Interviewer: The target is a bacterial restriction endonuclease subunit S, possibly just one domain of it, with this sequence: MKLGDICTITSSKRIFASDYVDVGIPFYRSKEIIEKNRGEEVSSPLYISEEKFDVIKSKFGVPSKDDILLTSVGTIGIPYQVQSSDNFYFKDGNLTWLKDFTKSINPRFIYYFISNSFFRTYLNSICIGSSQAALKIFKTE

The starting design is a 69-residue minibinder: QSIKDIALSLLKKGKAKEALKYLMSQAGGSSYRLMVLMQKMMEDSRGDRIVERISKEAMKLFFEYLMNQ

The two are predicted to dock like this:
Amino acid sequence: MKLGDICTITSSKRIFASDYVDVGIPFYRSKEIIEKNRGEEVSSPLYISEEKFDVIKSKFGVPSKDDILLTSVGTIGIPYQVQSSDNFYFKDGNLTWLKDFTKSINPRFIYYFISNSFFRTYLNSICIGSSQAALKIFKTE
Amino acid sequence: QSIKDIALSLLKKGKAKEALKYLMSQAGGSSYRLMVLMQKMMEDSRGDRIVERISKEAMKLFFEYLMNQ
């Protein structure tokens, strides 16, 4: 069994620093996801324009309720389950995006599974500069 | 008595391995079915600190099972 058998494992489209604005739609990096996981306020958020966000949403989709974002840079393996009130995009290469869970799988169960220390230990034991290989945790020969 | 209720009973007795073995016997060799059964057991265990701790042990054993197939 592979994680990819129960959901889509993907990333965001790249956003360049020239796209950042002072007021707009939140644009999260691993740092912001870690802050949210700890119950902290996001201390230094980035933003993109509503126009840019709407184009991305219509062409590619954006994180929606019950999607899971997983940190892939710095402190690896911190999950965040997207809430219905959320409206944000995120930095490519920083976060892994789990979406489109199969009907019988509750994303909250996957969130708790990923949140366990045994899983983070596993990710760190096999990730040397990349967490993408870790997403094959259920793969057997 | 339902599959999840039997498994929860074992968790309440601190028997994480036995709970996993029981669910494996009900899954018919399907790792996907086993994951669904684990999910249902865990959904009913929320709010009980002792059951949550034993559930984490069962999840660790489940992960080890998947990795050793």

Where do they meet?

Designer: Mainly at an aromatic patch formed by the target's F109, Y112, F113, F118 and Y122. The binder's helix 5 lies across it, while helix 3 reaches the target's M1, the stretch from S104 to N106, and F109. All structures and binding effects here are inferred by computation, not observed. Each candidate is a mutation of the incumbent, the best binder so far, and is judged against it.

Interviewer: The binder's F63, in helix 5, rests against the target's F113, F118 and Y122. What does F63R do?

Designer: Predicted affinity is far lower, and no reliable bound arrangement emerges. Arginine probably fails because it brings a charge among hydrophobic rings, with little to compensate for the water it sheds.

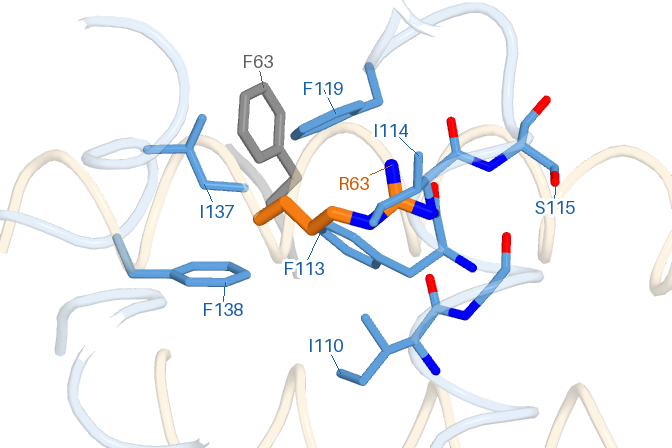
F63R is overlaid on the earlier pose near target F113 and F119, with the old side chain gray, the new one orange and target residues blue. Each close-up shows one of several predicted models, with close polar atoms joined by dashes; only those that persist from model to model count as bonds in the text.

Interviewer: The binder's K60, on the same helix, lies against target F118. How about K60I?

Designer: The predicted effect is strongly negative, again without a trustworthy pose. Lysine can lay its long chain along a ring while keeping its charge in water, and shorter, branched isoleucine may be unable to match that fit.

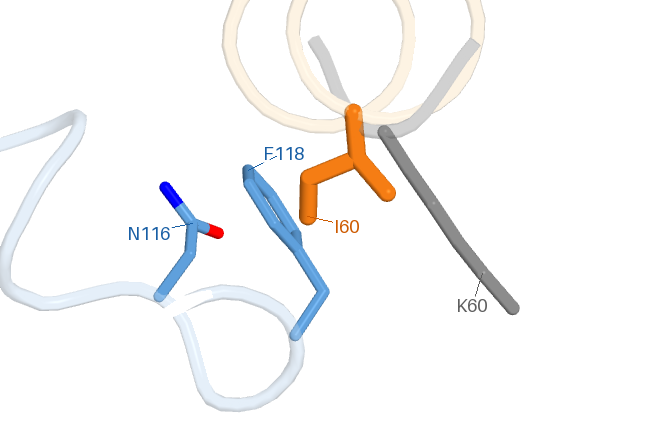
K60I is overlaid on the earlier pose beside target N116 and F118.

Interviewer: M67I changes a binder loop residue that touches target Y122. What follows?

Designer: Much lower predicted affinity. Isoleucine still touches Y122, and the binder's Y32 gains a hydrogen bond to target S104, so the contacts don't explain it. Branching close to the backbone may suit this loop poorly.

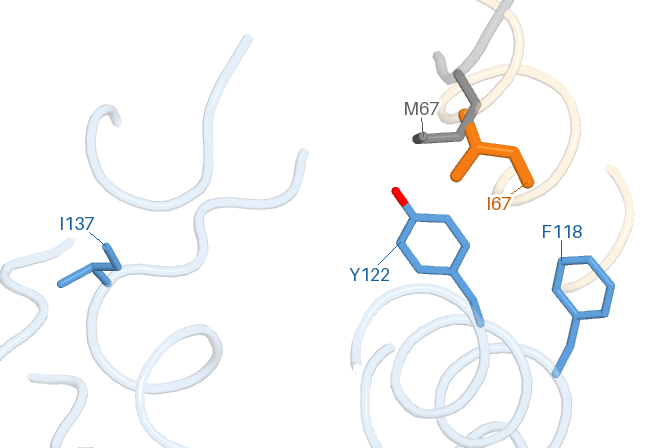
M67I is shown with target F118, Y122 and I137.

Interviewer: In helix 3, the binder's E43 hydrogen-bonds to target N106. What happens with E43L?

Designer: Predicted affinity is higher, and this candidate becomes the incumbent. Leucine packs against the target's N106, F109 and Y112. The binder's M35 also gains target I6, and its F62 gains target F109. Covering the edge of the aromatic patch seems worth more than an exposed hydrogen bond.

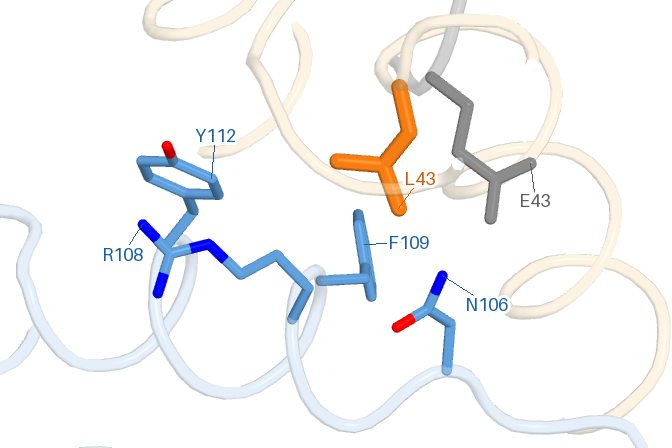
E43L is shown with target N106, R108, F109 and Y112.

Interviewer: With L43 in place, consider R49F. The binder's R49, in helix 4, only grazes target Y112.

Designer: The predicted effect is negative. The new ring reaches the target's N106, R108, F109 and Y112, but the binder's L43 loses its hold on N106, F109 and Y112. The two side chains apparently compete for one surface.

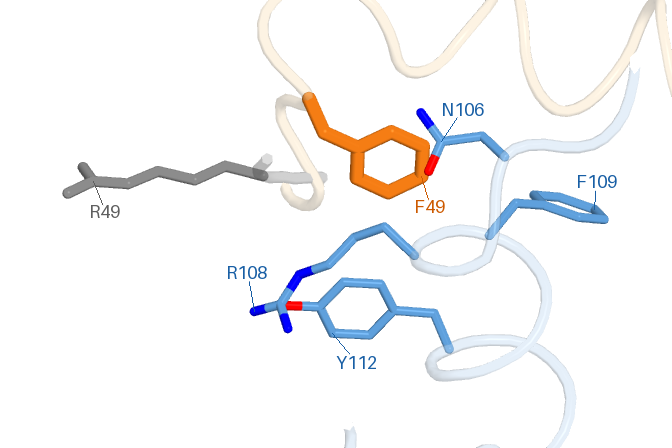
R49F is shown with target N106, R108, F109 and Y112.

Interviewer: The binder's Q39, in helix 3, hydrogen-bonds to the backbone of target S104 and N106 and packs against I105, N106 and F109. What about Q39E?

Designer: Predicted affinity is much lower, with no dependable pose. Glutamine's amide both donates and accepts hydrogen bonds. Glutamate has nearly the same shape but cannot donate, and its charge would probably sit badly beside a backbone carbonyl.

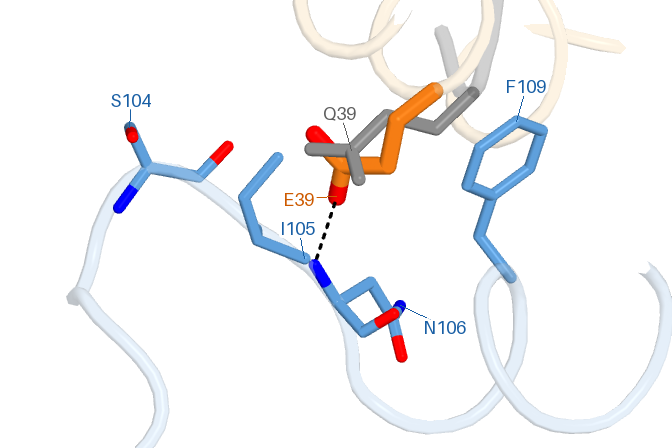
Q39E is shown with target S104, I105, N106 and F109.

Interviewer: And Q39W, replacing that same backbone-binding glutamine?

Designer: Here too the predicted effect is strongly negative and the binder's placement is uncertain. Tryptophan is bulky and lacks the amide's paired donor and acceptor. Together, the Q39 mutations suggest a need for precise hydrogen-bond geometry.

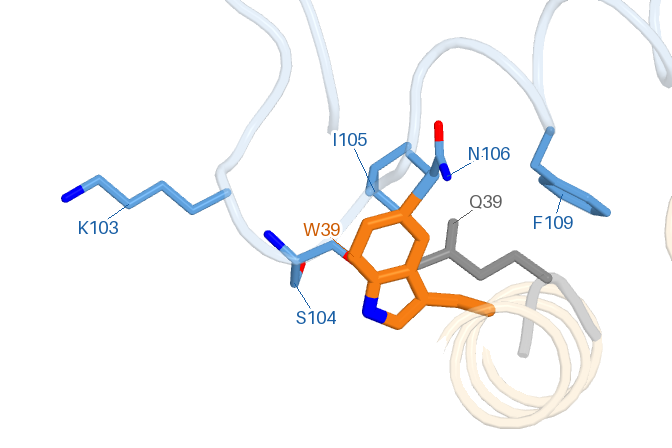
Q39W is shown with target K103, S104, I105, N106 and F109.

Interviewer: In the incumbent, binder F63 touches target F113, F118, F119 and Y122. How does F63Y fare?

Designer: Its predicted affinity is lower. Tyrosine keeps those partners, though the binder's M35 loses target I6. The contacts say little about the cause, but the added hydroxyl may be costly in such hydrophobic surroundings.

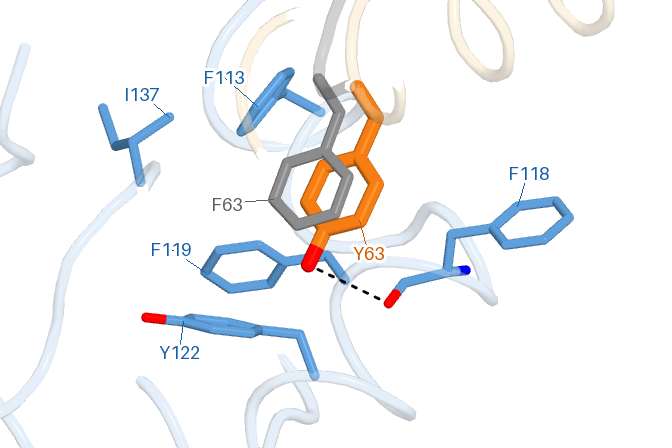
F63Y is shown with target F113, F118, F119, Y122 and I137.

Interviewer: The binder's S31, in helix 3, touches target M1. What does S31E change?

Designer: Predicted affinity is about the same, so the incumbent stays. Glutamate keeps that contact and adds a hydrogen bond to the M1 backbone. Elsewhere the binder's M42 and R46 gain target Y112, while its M38, M59 and F62 each lose some aromatic packing. These changes may simply cancel.

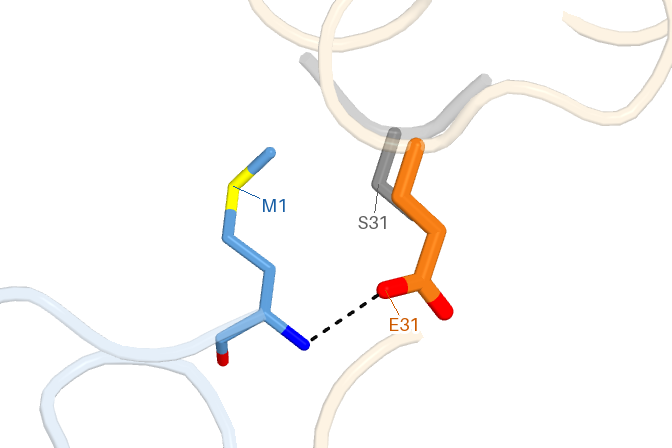
S31E is shown beside target M1.

Interviewer: The binder's M59, in helix 5, spans target F109, Y112, F113 and F118. What is the result of M59T?

Designer: A negative predicted effect. Threonine just brushes Y112, and the binder's M38, L43 and F62 also lose contacts with the patch, although its E64 gains target F118. Threonine seems to give up methionine's packing without enough in return.

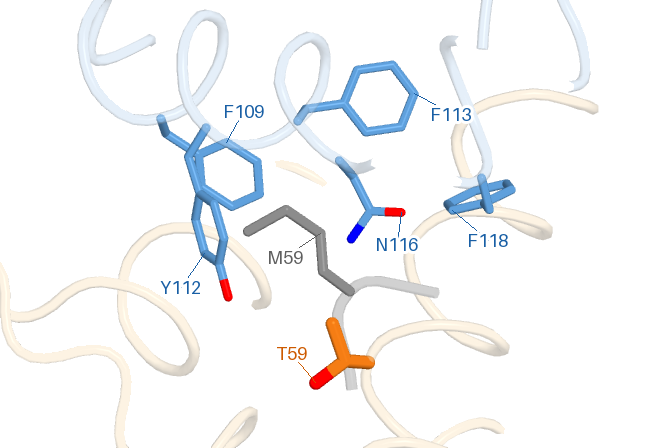
M59T is shown with target F109, Y112, F113, N116 and F118.

Interviewer: Back to binder R49 and its faint contact with target Y112. What about R49Y?

Designer: Predicted affinity is far lower. Tyrosine packs against Y112, while the binder's L43 loses target N106. Both aromatic replacements therefore disturb L43, which may contribute, but the contacts don't account for the size of this drop.

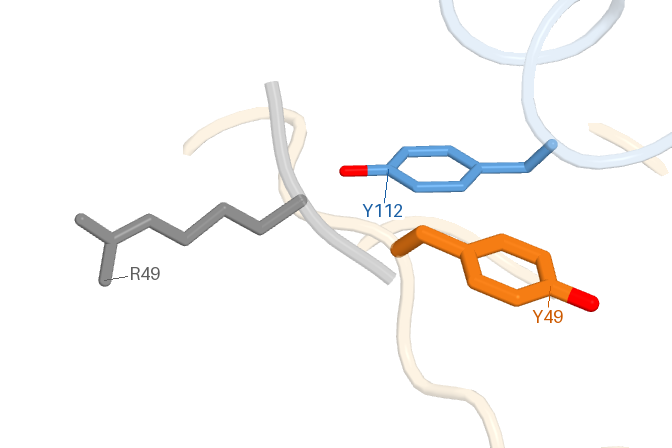
R49Y is shown beside target Y112.

Interviewer: M38W alters a helix 3 residue of the binder that leans on target F109. How does it compare?

Designer: The predicted effect is negative. Tryptophan still meets F109, but the binder's M35, Q39 and M59 lose packing against target I6, N106 and F109, respectively. Although binder L66 gains target F113, the large ring probably nudges its neighbours out of place.

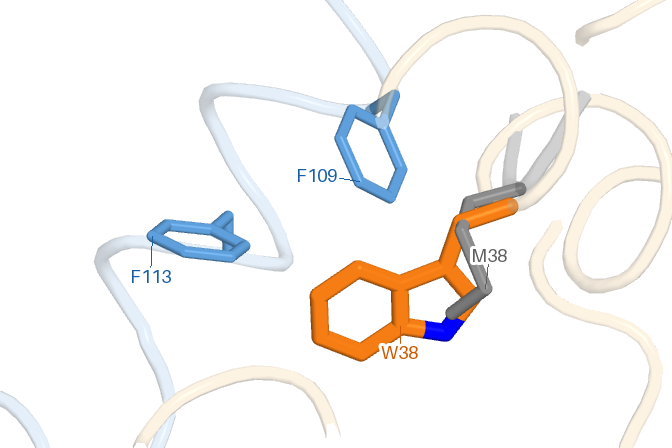
M38W is shown with target F109 and F113.

Interviewer: The binder's loop residue M67 now touches target Y122 and K139. And M67R?

Designer: The predicted effect is neutral, and the mutation is not kept. Arginine retains Y122 and loses K139. Set beside the isoleucine result, which came before E43L, this suggests that a long, flexible chain matters more here than hydrophobicity alone.

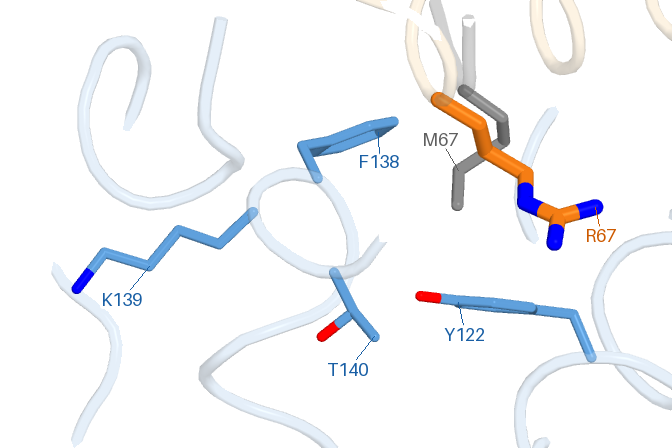
M67R is shown with target Y122, F138, K139 and T140.

Interviewer: What does F63L do, given that binder F63 sits among target F113, F118, F119 and Y122?

Designer: Predicted affinity comes out lower. Leucine touches the target's F113, N116 and F118 but no longer reaches F119 or Y122, and the binder's M59 and F62 lose some packing. Taken with arginine and tyrosine, this points to a pocket that prefers a full, nonpolar ring.

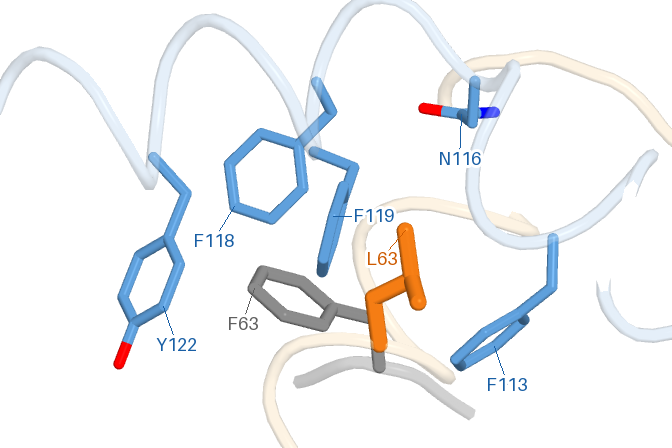
F63L is shown with target F113, N116, F118, F119 and Y122.

Interviewer: K60S replaces the binder lysine lying against target F118. What is predicted?

Designer: Far lower affinity is predicted. Serine hydrogen-bonds to target N116 but leaves F118, and the binder's L43 loses target F109 and Y112. With both serine and isoleucine faring badly, lysine's length, its charge or both appear to matter.

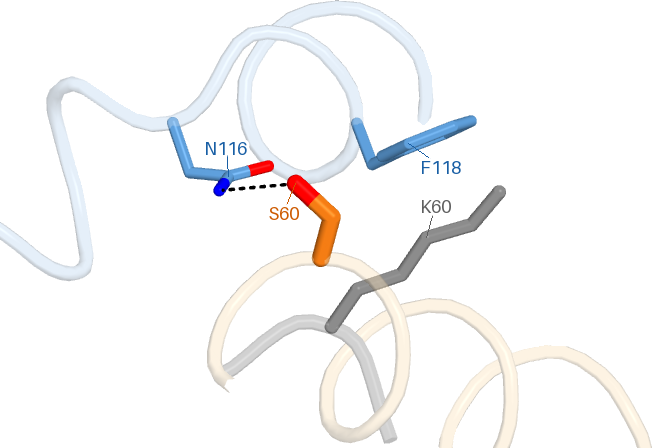
K60S is shown with target N116 and F118.

Interviewer: What about M59P, at the binder methionine that covers target F109, Y112, F113 and F118?

Designer: The predicted effect is positive, making this the new incumbent, with E43L retained. Proline packs against F118, and its backbone hydrogen-bonds to target N116. The whole binder shifts: its S31 and Y32 leave target M1, Y32 trades target I6 for E141, and its M42 gains target R108 and Y112.

Proline restricts the backbone and often bends a helix, which may allow a new fit that threonine does not. The benefit probably comes from that repositioning more than from the side chain's own packing.

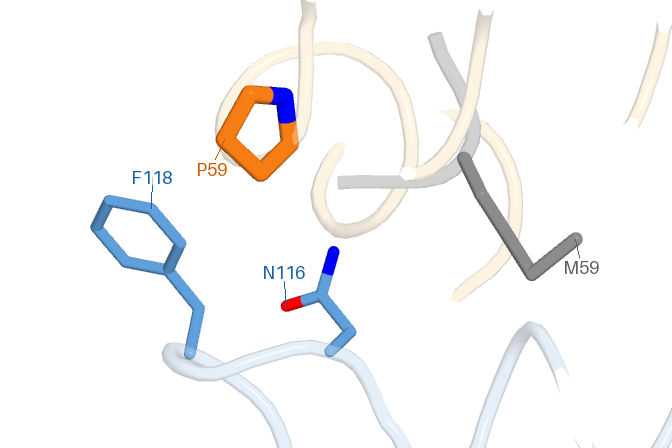
M59P is shown near target N116 and F118, with the old binder overlaid on the new pose.

Interviewer: In this pose, the binder's M42, in helix 3, packs against target R108, F109 and Y112. What does M42N give?

Designer: A strongly negative predicted effect. Asparagine makes only glancing contact with Y112, and the binder's distant N68 loses target F138 and K139. Despite some new contacts elsewhere, a short polar side chain seems unable to replace methionine's cover over these rings.

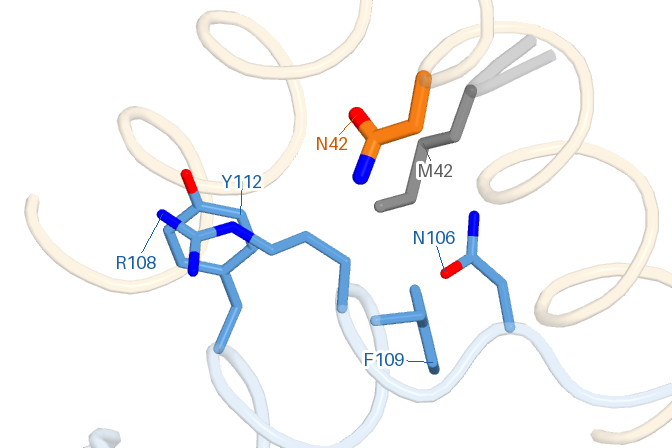
M42N is shown with target N106, R108, F109 and Y112.

Interviewer: Which design is best overall?

Designer: E43L+M59P, with predicted affinity far higher than the starting design's and a confidently modelled interface. Its sequence is: QSIKDIALSLLKKGKAKEALKYLMSQAGGSSYRLMVLMQKMMLDSRGDRIVERISKEAPKLFFEYLMNQ

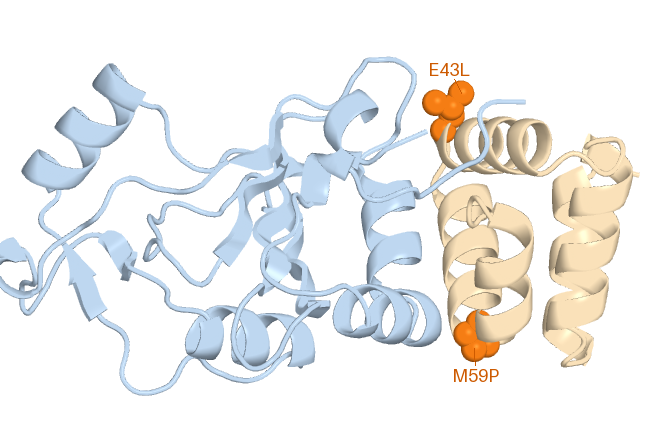
The final complex has the target in pale blue, the binder in pale orange and the side chains changed by E43L+M59P as orange spheres.

Interviewer: So what does this target want from a binder?

Designer: The predictions favor hydrophobic cover over its aromatic patch. The binder's M35, M38, M42, V51, F62 and L66 gather around target F109, and binder F63 meets target F113, F118 and F119. Phenylalanine is preferred at 63, methionine beats the alternatives tried at 38 and 42, and target F118 suits binder K60 with P59 beside it. Leucine at 43 helps in the earlier pose, but is not among the main contacts after the shift.

Around that core, the predictions favor well-placed polar groups, especially binder Q39 against the backbone of target S104 and N106. In the final model, binder D48 also forms a salt bridge with target R108 and a hydrogen bond with Y112, and binder N68 pairs backbone to backbone with target I137, though neither position is tested by mutation. Binder position 67 seems to need a long, flexible side chain, while 31 tolerates glutamate in the earlier pose.

The predictions argue against charge or a hydroxyl at binder position 63, a short polar residue at 42, shorter side chains at 60, losing the amide at 39, and bulky rings at 38 or 49. They favor a new contact only when the surrounding fit holds up or improves with it.